Target, a DUF177 domain-containing protein from Campylobacterota (possibly one domain of it): MKISFDKISATPKSFNLALNDVVFSGALSKIDFNTVKLNGELKGDMEVCCDRCGIVFKTAIEQPLNLELSQKIGQNKDNLDIIEFLNGTIDLEYILQSEIDSIRSSYYYCQKCDGIEEFEVEI
Starting binder, an 87-residue minibinder: GKPKIKIEFKFGNFHVIYYLSKPTKHAVFNEMKELLRKLLFRASLKKRLKLIEQFKDFKEDLKKAKNEEEIEEAIDIYLEIFKEILN

Modelled complex:
């Protein structure tokens, strides 16, 4: 799902997007000429691999996602989630996939392998 | 006293420093994952896939590390790999 910056006003525009079993929903609203605020959430399930035995299983996700989307290069990069779409088009699937990839990068253990003892080693 | 682990990443105008006073593998992983998350939102689509692939290798290397020296080595290696991908 792609949305032009030109089609977003100060009035919130709702969106709902699914990728597999994850739903990304929220609203887009214009903050200034070059910037749109995204207020949303991810809900659903994703398949992950057990980091001990490799079995694939589903885990639930539910978390907020709040971003600023810019069509200009920003010099500010503190800890804010600012995404640059320099072609004037917001790609919501890109945003969803990137956040899913970040979430999937954690360690996961299935019920049979439950535990994270390998990470409790003092250094 | 125990040595503290420092994670420092500098690329262009992007500069973060994390200090770990209790350097467990869990703490190291969490800080490196937070760095990954920030990089994913700043990377092109092509570079995102490369970053994710390399972070998966970091997870395995961190899991296998036997001591503080091996953990610091893994951090240093993957910080350089991330810079190379972002170039």
């Amino acid at each position: 799902m792609k949305i032009s910056f030109d089609k977003i006003s100060a009035t919130p525009k709702s969106f709902n997007l699914a990728l597999n079993d994850v739903v990304f929903s929220g609203a887009l609203s214009k903050i200034d000429f070059n910037t749109v605020k995204l207020n949303g959430e991810l809900k659903g399930d994703m398949e992950v691999c057990c980091d001990r035995c490799g079995i694939v299983f589903k885990t639930a996700i539910e978390q907020p996602l709040n971003l600023e989307l810019s069509q200009k290069i920003g010099q500010n990069k503190d800890n804010l989630d600012i995404i640059e779409f320099l072609n004037g088009t917001i790609d919501l699937e890109y945003i969803l996939q990137s956040e899913i990839d970040s979430i999937r990068s954690s360690y996961y253990y299935c019920q049979k392998c439950d535990g994270i003892e390998e990470f409790e080693v003092e250094i | 006293g125990k040595p503290k682990i420092k994670i420092e990443f500098k690329f262009g105008n992007f500069h973060v420093i994390y200090y770990l006073s209790k350097p467990t593998k869990h703490a190291v992983f969490n800080e490196m994952k937070e760095l990954l998350r920030k990089l994913l939102f700043r990377a092109s689509l092509k570079k995102r896939l490369k970053l994710i692939e390399q972070f998966k290798d970091f997870k395995e290397d961190l899991k296998k590390a036997k001591n503080e020296e091996e953990i610091e080595e893994a951090i240093d290696i993957y910080l350089e790999i991330f810079k190379e991908i972002l170039n």

The target surface facing the binder mixed greasy and acidic patches. Leu67 and Ile83 lay on strands, while a helical stretch supplied Tyr94, Ser98, Glu99, Asp101, Ser102 and Ser105. Around these sat Asp51, the loop at Asn79 and Asp81, the Ser106-Tyr107 turn, and the chain end with Phe119 and Ile123.

The starting binder met this surface mostly with its first two helices. On helix 1, Phe41 packed against the target's Leu67 and Ile83, and Arg37 formed salt bridges with Asp81 and Glu99. On helix 2, Arg48 hydrogen-bonded to Ser98 and Lys59 formed a salt bridge with Asp51. Every structure here is a model, and every change in binding is a prediction that nobody has measured.

### Mutant 1: R42E/F55L/K63D

These mutations fell on helix 1 (Arg42) and helix 2 (Phe55 and Lys63) of the starting design, the first baseline. Arg42 only grazed the target's Leu80, Phe55 packed against Ser105, and the Lys63 side chain hydrogen-bonded to the backbone of Asp51. Predicted affinity decreased sharply, and the baseline stayed as it was. The model of the mutant was too uncertain to read new contacts from. A plausible contributor is charge, since K63D put an acid where a lysine had faced Asp51, but the three mutations were not separated.

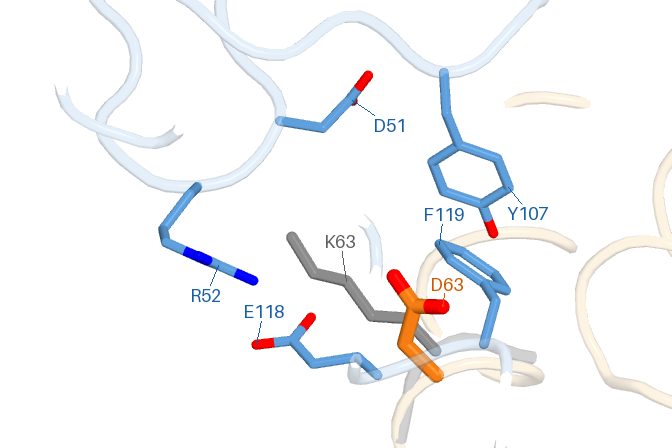
K63D, with the old side chain in gray, the new one in orange and the target's Asp51, Arg52, Tyr107, Glu118 and Phe119 in blue; the mutant is laid onto the earlier design's pose. Only one of the repeated predictions is pictured each time, with dashes for its possible hydrogen bonds; only those that persist from model to model count as bonds in the text.

### Mutant 2: E68Q

Glu68 sat on helix 3, at the edge of the interface, with only marginal contact to the target's Ile123. The mutation swapped its negative charge for a neutral amide of similar size. The mutant was a far poorer predicted binder, so Glu68 was kept. No reliable pose came with the prediction, and the slight contact Glu68 had made does not explain so large a drop.

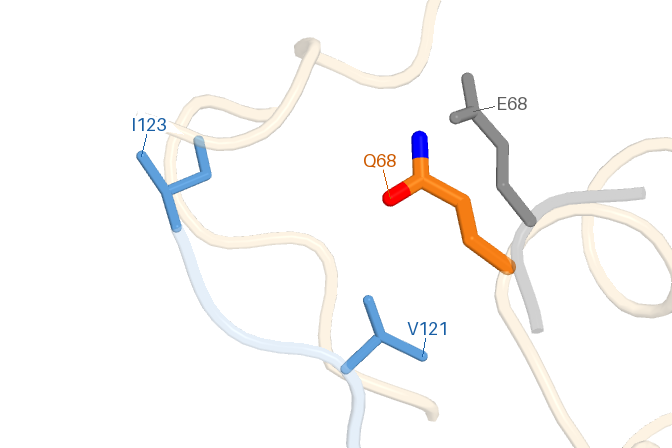
E68Q, shown with the target's Val121 and Ile123.

### Mutant 3: F14L

Phe14 lay in a loop near the binder's start and held no lasting contact with the target. The mutation replaced its aromatic ring with a smaller aliphatic side chain. Predicted binding was improved, and F14L was carried into the baseline.

Leu14 itself came only marginally near Asn76. Elsewhere, the Asn13 side chain now hydrogen-bonded to the backbone of Gly74 and to Glu84, and the Lys25 side chain to the backbone of Val121, while Lys33 lost its hydrogen bond to Ser106. The smaller side chain may have let the loop settle closer to the target, though that is an inference.

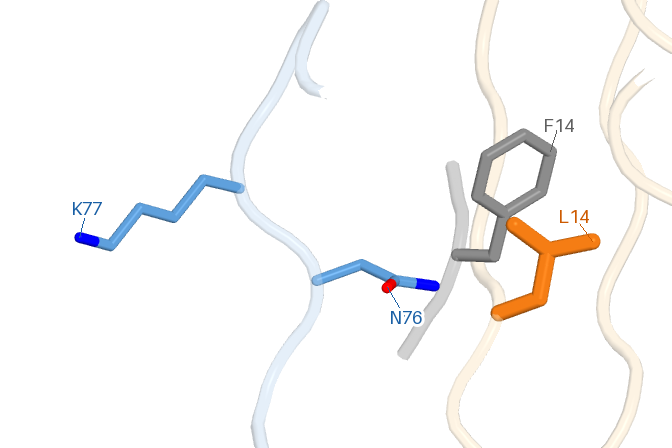
F14L, shown with the target's Asn76 and Lys77.

### Mutant 4: L40F/F41Y

These neighbors on helix 1 sat in the middle of the interface. Leu40 packed against the target's Asp101 and Ser102, and Phe41 against Leu67, Ile83 and Ser98. Both also hydrogen-bonded to Tyr94 through their own backbones. L40F added bulk, while F41Y added a hydroxyl to an existing ring. Predicted affinity fell by a wide margin, and neither mutation was kept. With no dependable pose, the new contacts are unknown. The larger ring at position 40 may have been hard to fit, but the pair was tested only together.

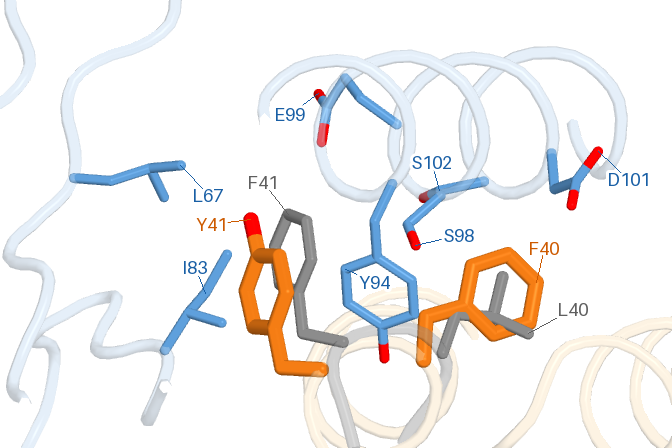
L40F and F41Y, laid onto the earlier design's pose, with the target's Leu67, Ile83, Tyr94, Ser98, Glu99, Asp101 and Ser102.

### Mutant 5: N13Q/K33Y/I52A

In the baseline, loop residue Asn13 hydrogen-bonded through its side chain to the backbone of Gly74 and to Glu84. Lys33, on helix 1, did the same to the backbone of Ser102 and packed against Ser106. Ile52, on helix 2, packed against Asp101. The mutant was a much poorer predicted binder, and all three mutations were dropped. Its pose could not be trusted in detail. I52A removed much of a side chain that had been in contact, which may have contributed, but the mutant does not show which change mattered most.

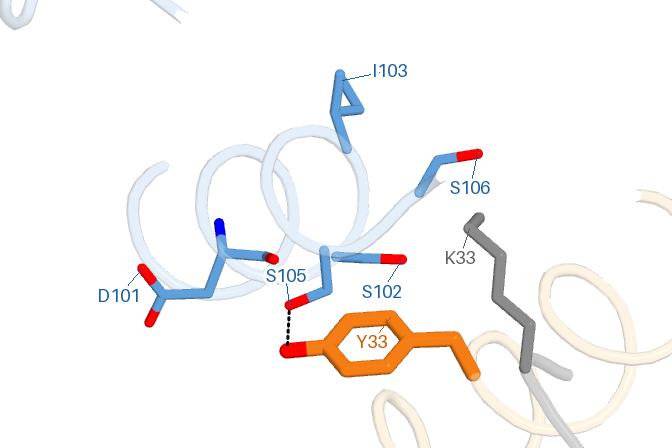
K33Y, shown with the target's Asp101, Ser102, Ile103, Ser105 and Ser106.

### Mutant 6: N13Q/A65L

N13Q lengthened the loop side chain that hydrogen-bonded to the backbone of Gly74 and to Glu84. A65L enlarged a small loop residue that just reached the target's Ile123. This pair was a better predicted binder, and both mutations joined the baseline.

Gln13 made no lasting contact, so the hydrogen bonds of Asn13 were gone. Leu65 lightly touched Val121 and Ile123. Phe9 and Lys38 now packed against Leu80, and Phe41 against Ile95, whereas Arg37 lost its salt bridge with Asp81 and Lys63 its packing on Phe119. Leucine's greater greasy surface suits Val121 and Ile123, which may have helped, though the pair was not split.

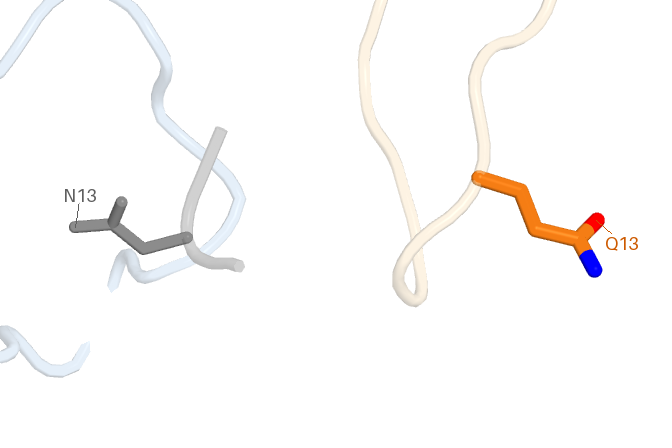
N13Q, with the old binder laid onto the new pose; no target residue is close enough to be drawn.

### Mutant 7: L14F

This single mutation restored the phenylalanine of the starting design at loop position 14, where Leu14 had no stable target contact. Predicted binding was strongly reduced, and Leu14 stayed.

Phe14 did pack against the target's Leu80, but Phe9 lost its own packing there. His26 also lost a hydrogen bond to Glu122, and the Arg42 side chain one to the backbone of Asn79. New contacts formed near the chain end, at Glu120, Glu122 and Ile123. The bulkier ring may have displaced its neighbors rather than adding to them.

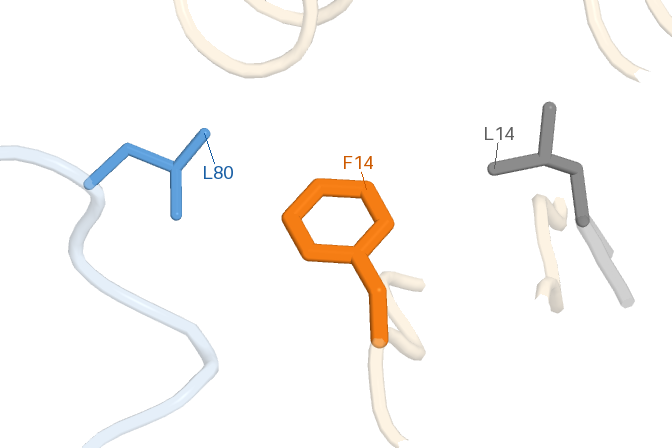
L14F, with the old binder laid onto the new pose and the target's Leu80 drawn.

### Mutant 8: K38F/F41L/L65E

Lys38, on helix 1, packed against the target's Leu80 and formed a salt bridge with Asp81. Phe41 packed against Leu67, Ile83, Ile95, Ser98 and Glu99, with a backbone hydrogen bond to Tyr94. Leu65 made light contact with Val121 and Ile123. The triple mutant was a far poorer predicted binder, and the baseline was unchanged.

The binder shifted in its modelled pose. Phe38 kept Leu80 but could not pair with Asp81. Leu41 reached Ile83, Tyr94 and Ser98 but no longer Leu67, Ile95 or Glu99, and Glu65 had no steady contact. Loss of the lysine's charge beside an acid is one likely contributor among three untested separately.

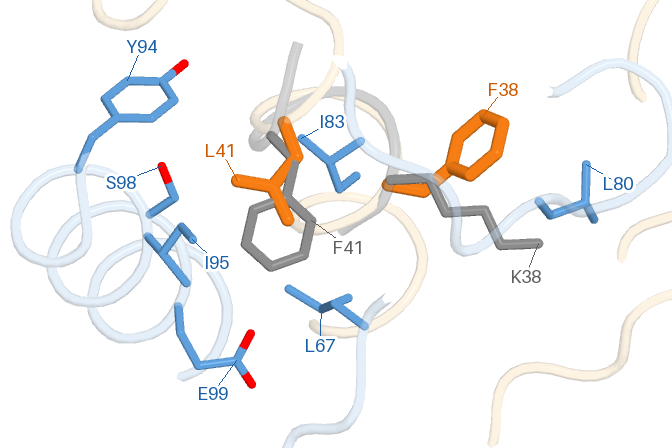
K38F and F41L, shown with the target's Leu67, Leu80, Ile83, Tyr94, Ile95, Ser98 and Glu99.

### Mutant 9: K4A/F41Y/L49E

Lys4, in a loop, and Leu49, on helix 2, had no stable contact with the target. Phe41 still held its central place against Leu67, Ile83, Ile95, Ser98 and Glu99. Predicted affinity increased, and all three mutations were carried forward.

Tyr41 kept most of that packing, added Tyr94 and gained a hydrogen bond to Glu99, while giving up Leu67 and the backbone hydrogen bond to Tyr94. Ala4 and Glu49 remained without steady contacts. Tyrosine's mix of aromatic ring and polar hydroxyl probably suits a spot with both greasy residues and an acid, although the other two mutations may also have contributed.

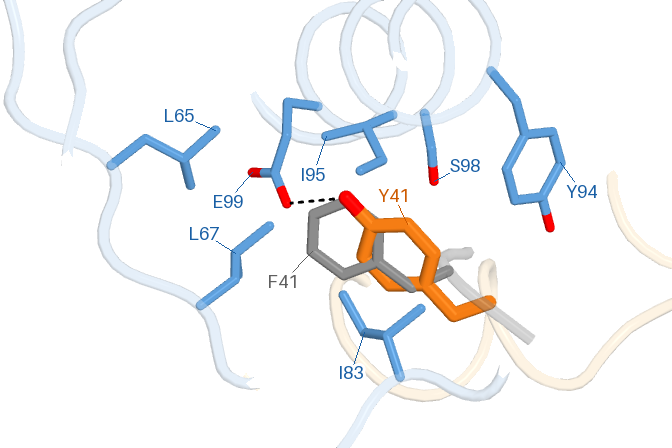
F41Y, shown with the target's Leu65, Leu67, Ile83, Tyr94, Ile95, Ser98 and Glu99.

### Mutant 10: H15P/K33H

His15 was a loop residue without lasting target contact. Lys33, on helix 1, hydrogen-bonded through its side chain to the backbone of Ser102 and packed against Ser106. Together the mutations gave a better predicted binder, and both entered the baseline.

His33 kept the hydrogen bond and packed against both Ser105 and Ser106, while Pro15 made no steady contact. In the nearby loop, Lys10 now packed against Asp78, and Phe11 against Lys77 and Leu80. Phe9, His26 and Leu40 each lost a contact. Histidine is both polar and aromatic, which may suit this serine-rich patch, but the share owed to H15P is unknown.

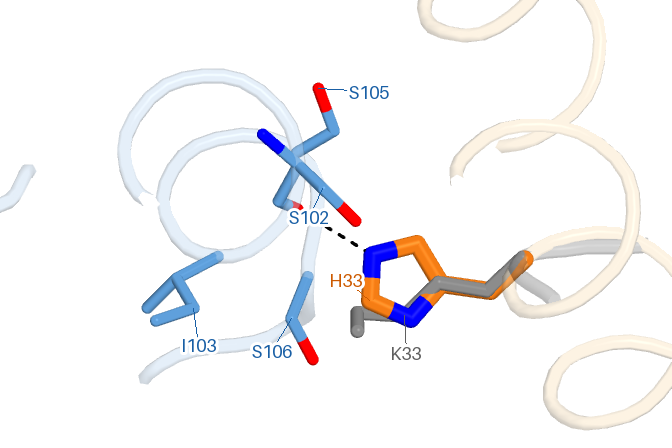
K33H, shown with the target's Ser102, Ile103, Ser105 and Ser106.

### Mutant 11: L14F/L36H

Leu14 had no stable contact, and Leu36, on helix 1, only brushed the target's Ser105. The double mutant was a poorer predicted binder, and neither mutation was kept. Phe14 approached Asp78 marginally, and His36 touched Ser105 as lightly as leucine had. Leu40, Arg48 and Ile71 even gained contacts with Tyr94 or Ile123, so the contacts do not account for the decline.

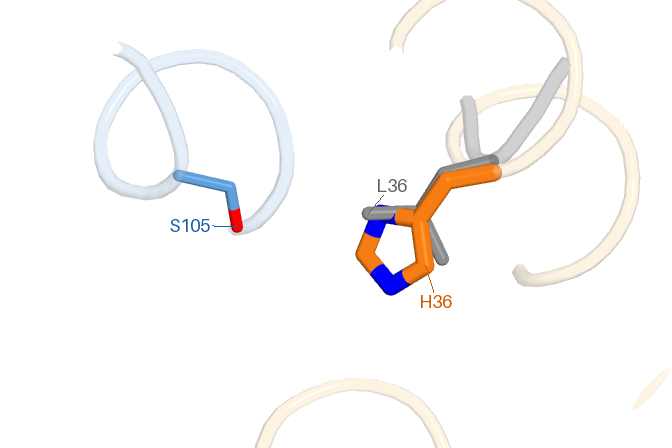
L36H, shown with the target's Ser105.

### Mutant 12: Q13N/L14F/H26E

Gln13, Leu14 and His26 all lacked steady target contacts in the baseline, the first two in a loop and the third on helix 1. Predicted binding was reduced, and the baseline was retained.

Asn13 still made no stable contact, Phe14 packed against Asp78, and Glu26 lightly touched Phe119. Lys10 lost its packing on Asp78, and Phe11 its backbone hydrogen bond to the same residue. Glu26 also placed a negative charge near the target's Glu122, a possible source of repulsion, though the mutations were not isolated.

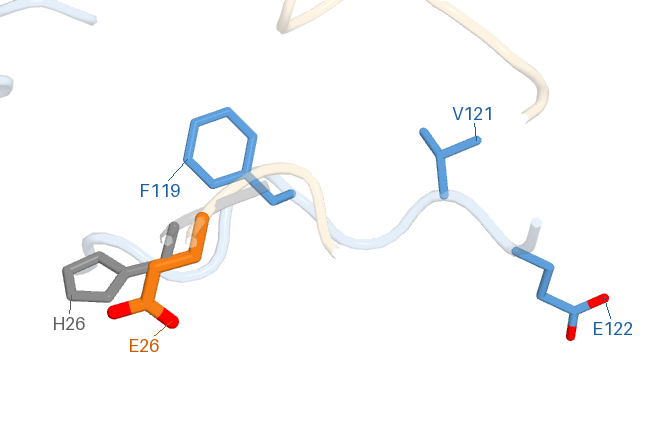
H26E, shown with the target's Phe119, Val121 and Glu122.

### Mutant 13: F9M/R37H

Phe9, in the loop, lightly touched the target's Asp78 and Leu80. Arg37, on helix 1, packed against Glu99 and Ser102 and formed a salt bridge with Glu99. The mutant was a poorer predicted binder, so both original residues stayed.

Met9 retained only a faint contact with Leu80. His37 kept the packing and hydrogen-bonded to Glu99, but the salt bridge was gone. Histidine carries a full positive charge less readily than arginine, which may have weakened the pairing with this acid; F9M remains a possible contributor.

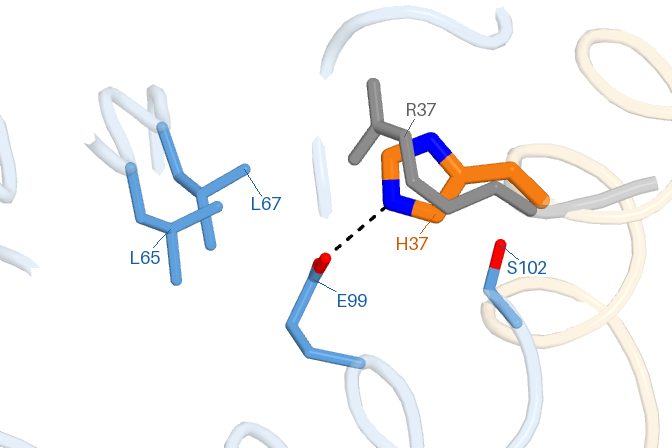
R37H, shown with the target's Leu65, Leu67, Glu99 and Ser102.

### Mutant 14: L14F/P23V/E34L

None of the three replaced residues had a steady target contact: Leu14 and Pro23 lay in loops, and Glu34 on helix 1. Predicted affinity decreased, and the mutations were set aside.

All three new side chains gained some contact: Phe14 with Lys77, Val23 marginally with Ile123, and Leu34 with Leu80. Meanwhile Lys10 lost Asp78, and Phe11 lost Lys77 and its backbone hydrogen bond to Asp78. The bulkier residue at position 14 may have disturbed this loop, but the other mutations could have done so too.

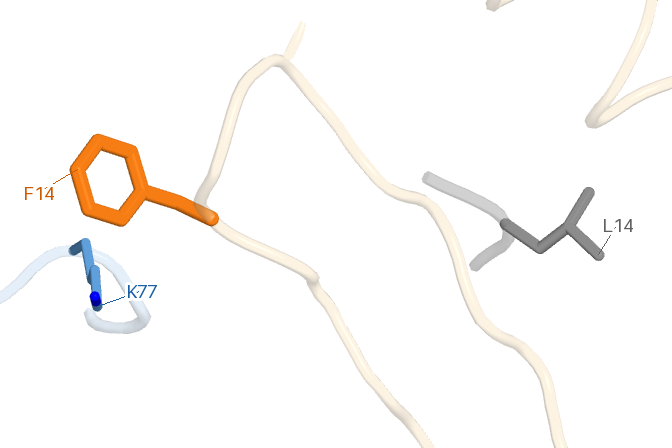
L14F, with the old binder laid onto the new pose and the target's Lys77 drawn.

### Mutant 15: F9L/R48Q

Phe9 again had light contact with the target's Asp78 and Leu80. Arg48, on helix 2, hydrogen-bonded to Tyr94 and Ser98, packed against Ser98 and formed a salt bridge with Asp101. Predicted binding was greatly reduced, and the baseline did not change.

The modelled pose shifted. Gln48 kept both hydrogen bonds but lost the salt bridge and the packing, while Lys10 and Phe11 lost contacts in the 77-80 loop. Neutral glutamine cannot replace arginine's charge opposite Asp101, a likely part of the loss, though F9L was present as well.

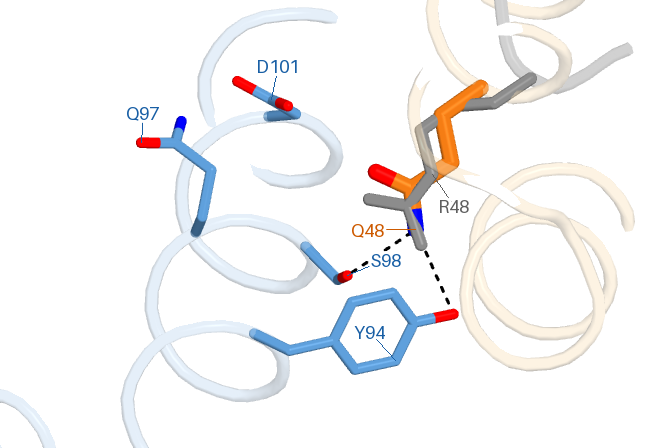
R48Q, shown with the target's Tyr94, Gln97, Ser98 and Asp101.

### Mutant 16: K38A

Lys38 packed against the target's Leu80 and formed a salt bridge with Asp81. Here it was changed alone. The result was a poorer predicted binder, and Lys38 was retained.

Ala38 still touched Leu80 but had no charge to offer Asp81. Lys25 and His26 gained hydrogen bonds near the chain end, while Lys10 and Phe11 lost contacts with Lys77 and Asp78. The missing salt bridge is the simplest explanation.

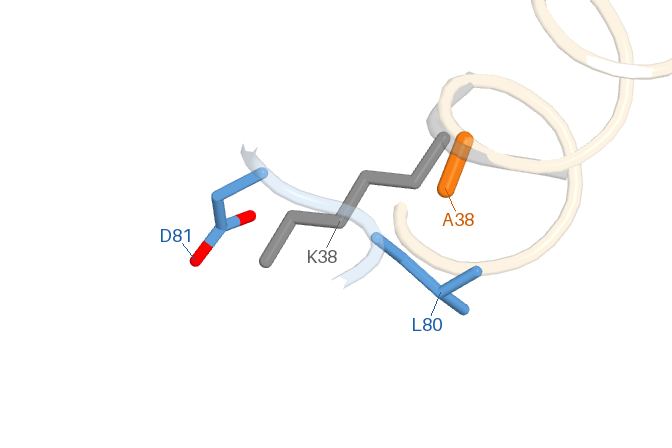
K38A, shown with the target's Leu80 and Asp81.

### The final design

The best design was mutant 10, carrying K4A, N13Q, F14L, H15P, K33H, F41Y, L49E and A65L. It was a far better predicted binder than the starting design.

Final binder: GKPAIKIEFKFGQLPVIYYLSKPTKHAVFNEMHELLRKLLYRASLKKREKLIEQFKDFKEDLKKLKNEEEIEEAIDIYLEIFKEILN

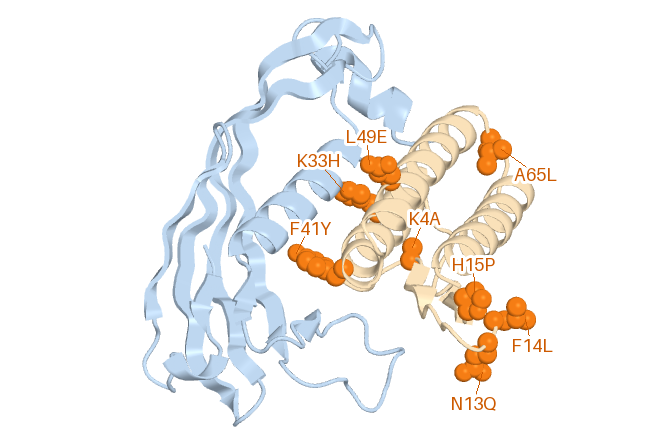
The whole final complex, with the target in pale blue, the binder in pale orange and the side chains that differ from the start as orange spheres.

### What this target wants from a binder

The predictions favored a binder whose first two helices carry the interface, with positive charges set against the target's acids. Lys38 opposite Asp81 has the clearest support, because removing it alone reduced predicted binding. Arg37 opposite Glu99 and Arg48 opposite Asp101 fit the same pattern, though each was tested alongside a change at Phe9. Lys63 near Asp51 is also best kept basic, with similar doubt.

At position 41, the predictions favored an aromatic residue that can also hydrogen-bond. Tyrosine did well in one combination and poorly beside L40F, so its neighbor probably matters; leucine at 41 appeared only in a much poorer triple mutant. At position 33, histidine fared well with H15P, while tyrosine appeared in a poor combination.

Position 14 favored leucine over phenylalanine: the swap was tested alone in both directions, and three later combinations containing phenylalanine also declined. At position 65, leucine was part of an improvement and glutamate part of a steep loss, which hints at a greasy side chain near Val121 and Ile123. Glu68 is best left alone, for reasons the contacts do not reveal.

What to avoid, then, is losing basic residues that face acids, adding acids near Asp51 or the acidic chain end, and adding bulk to the loop around position 14. New contacts alone were a poor guide, since several mutants gained them and still declined.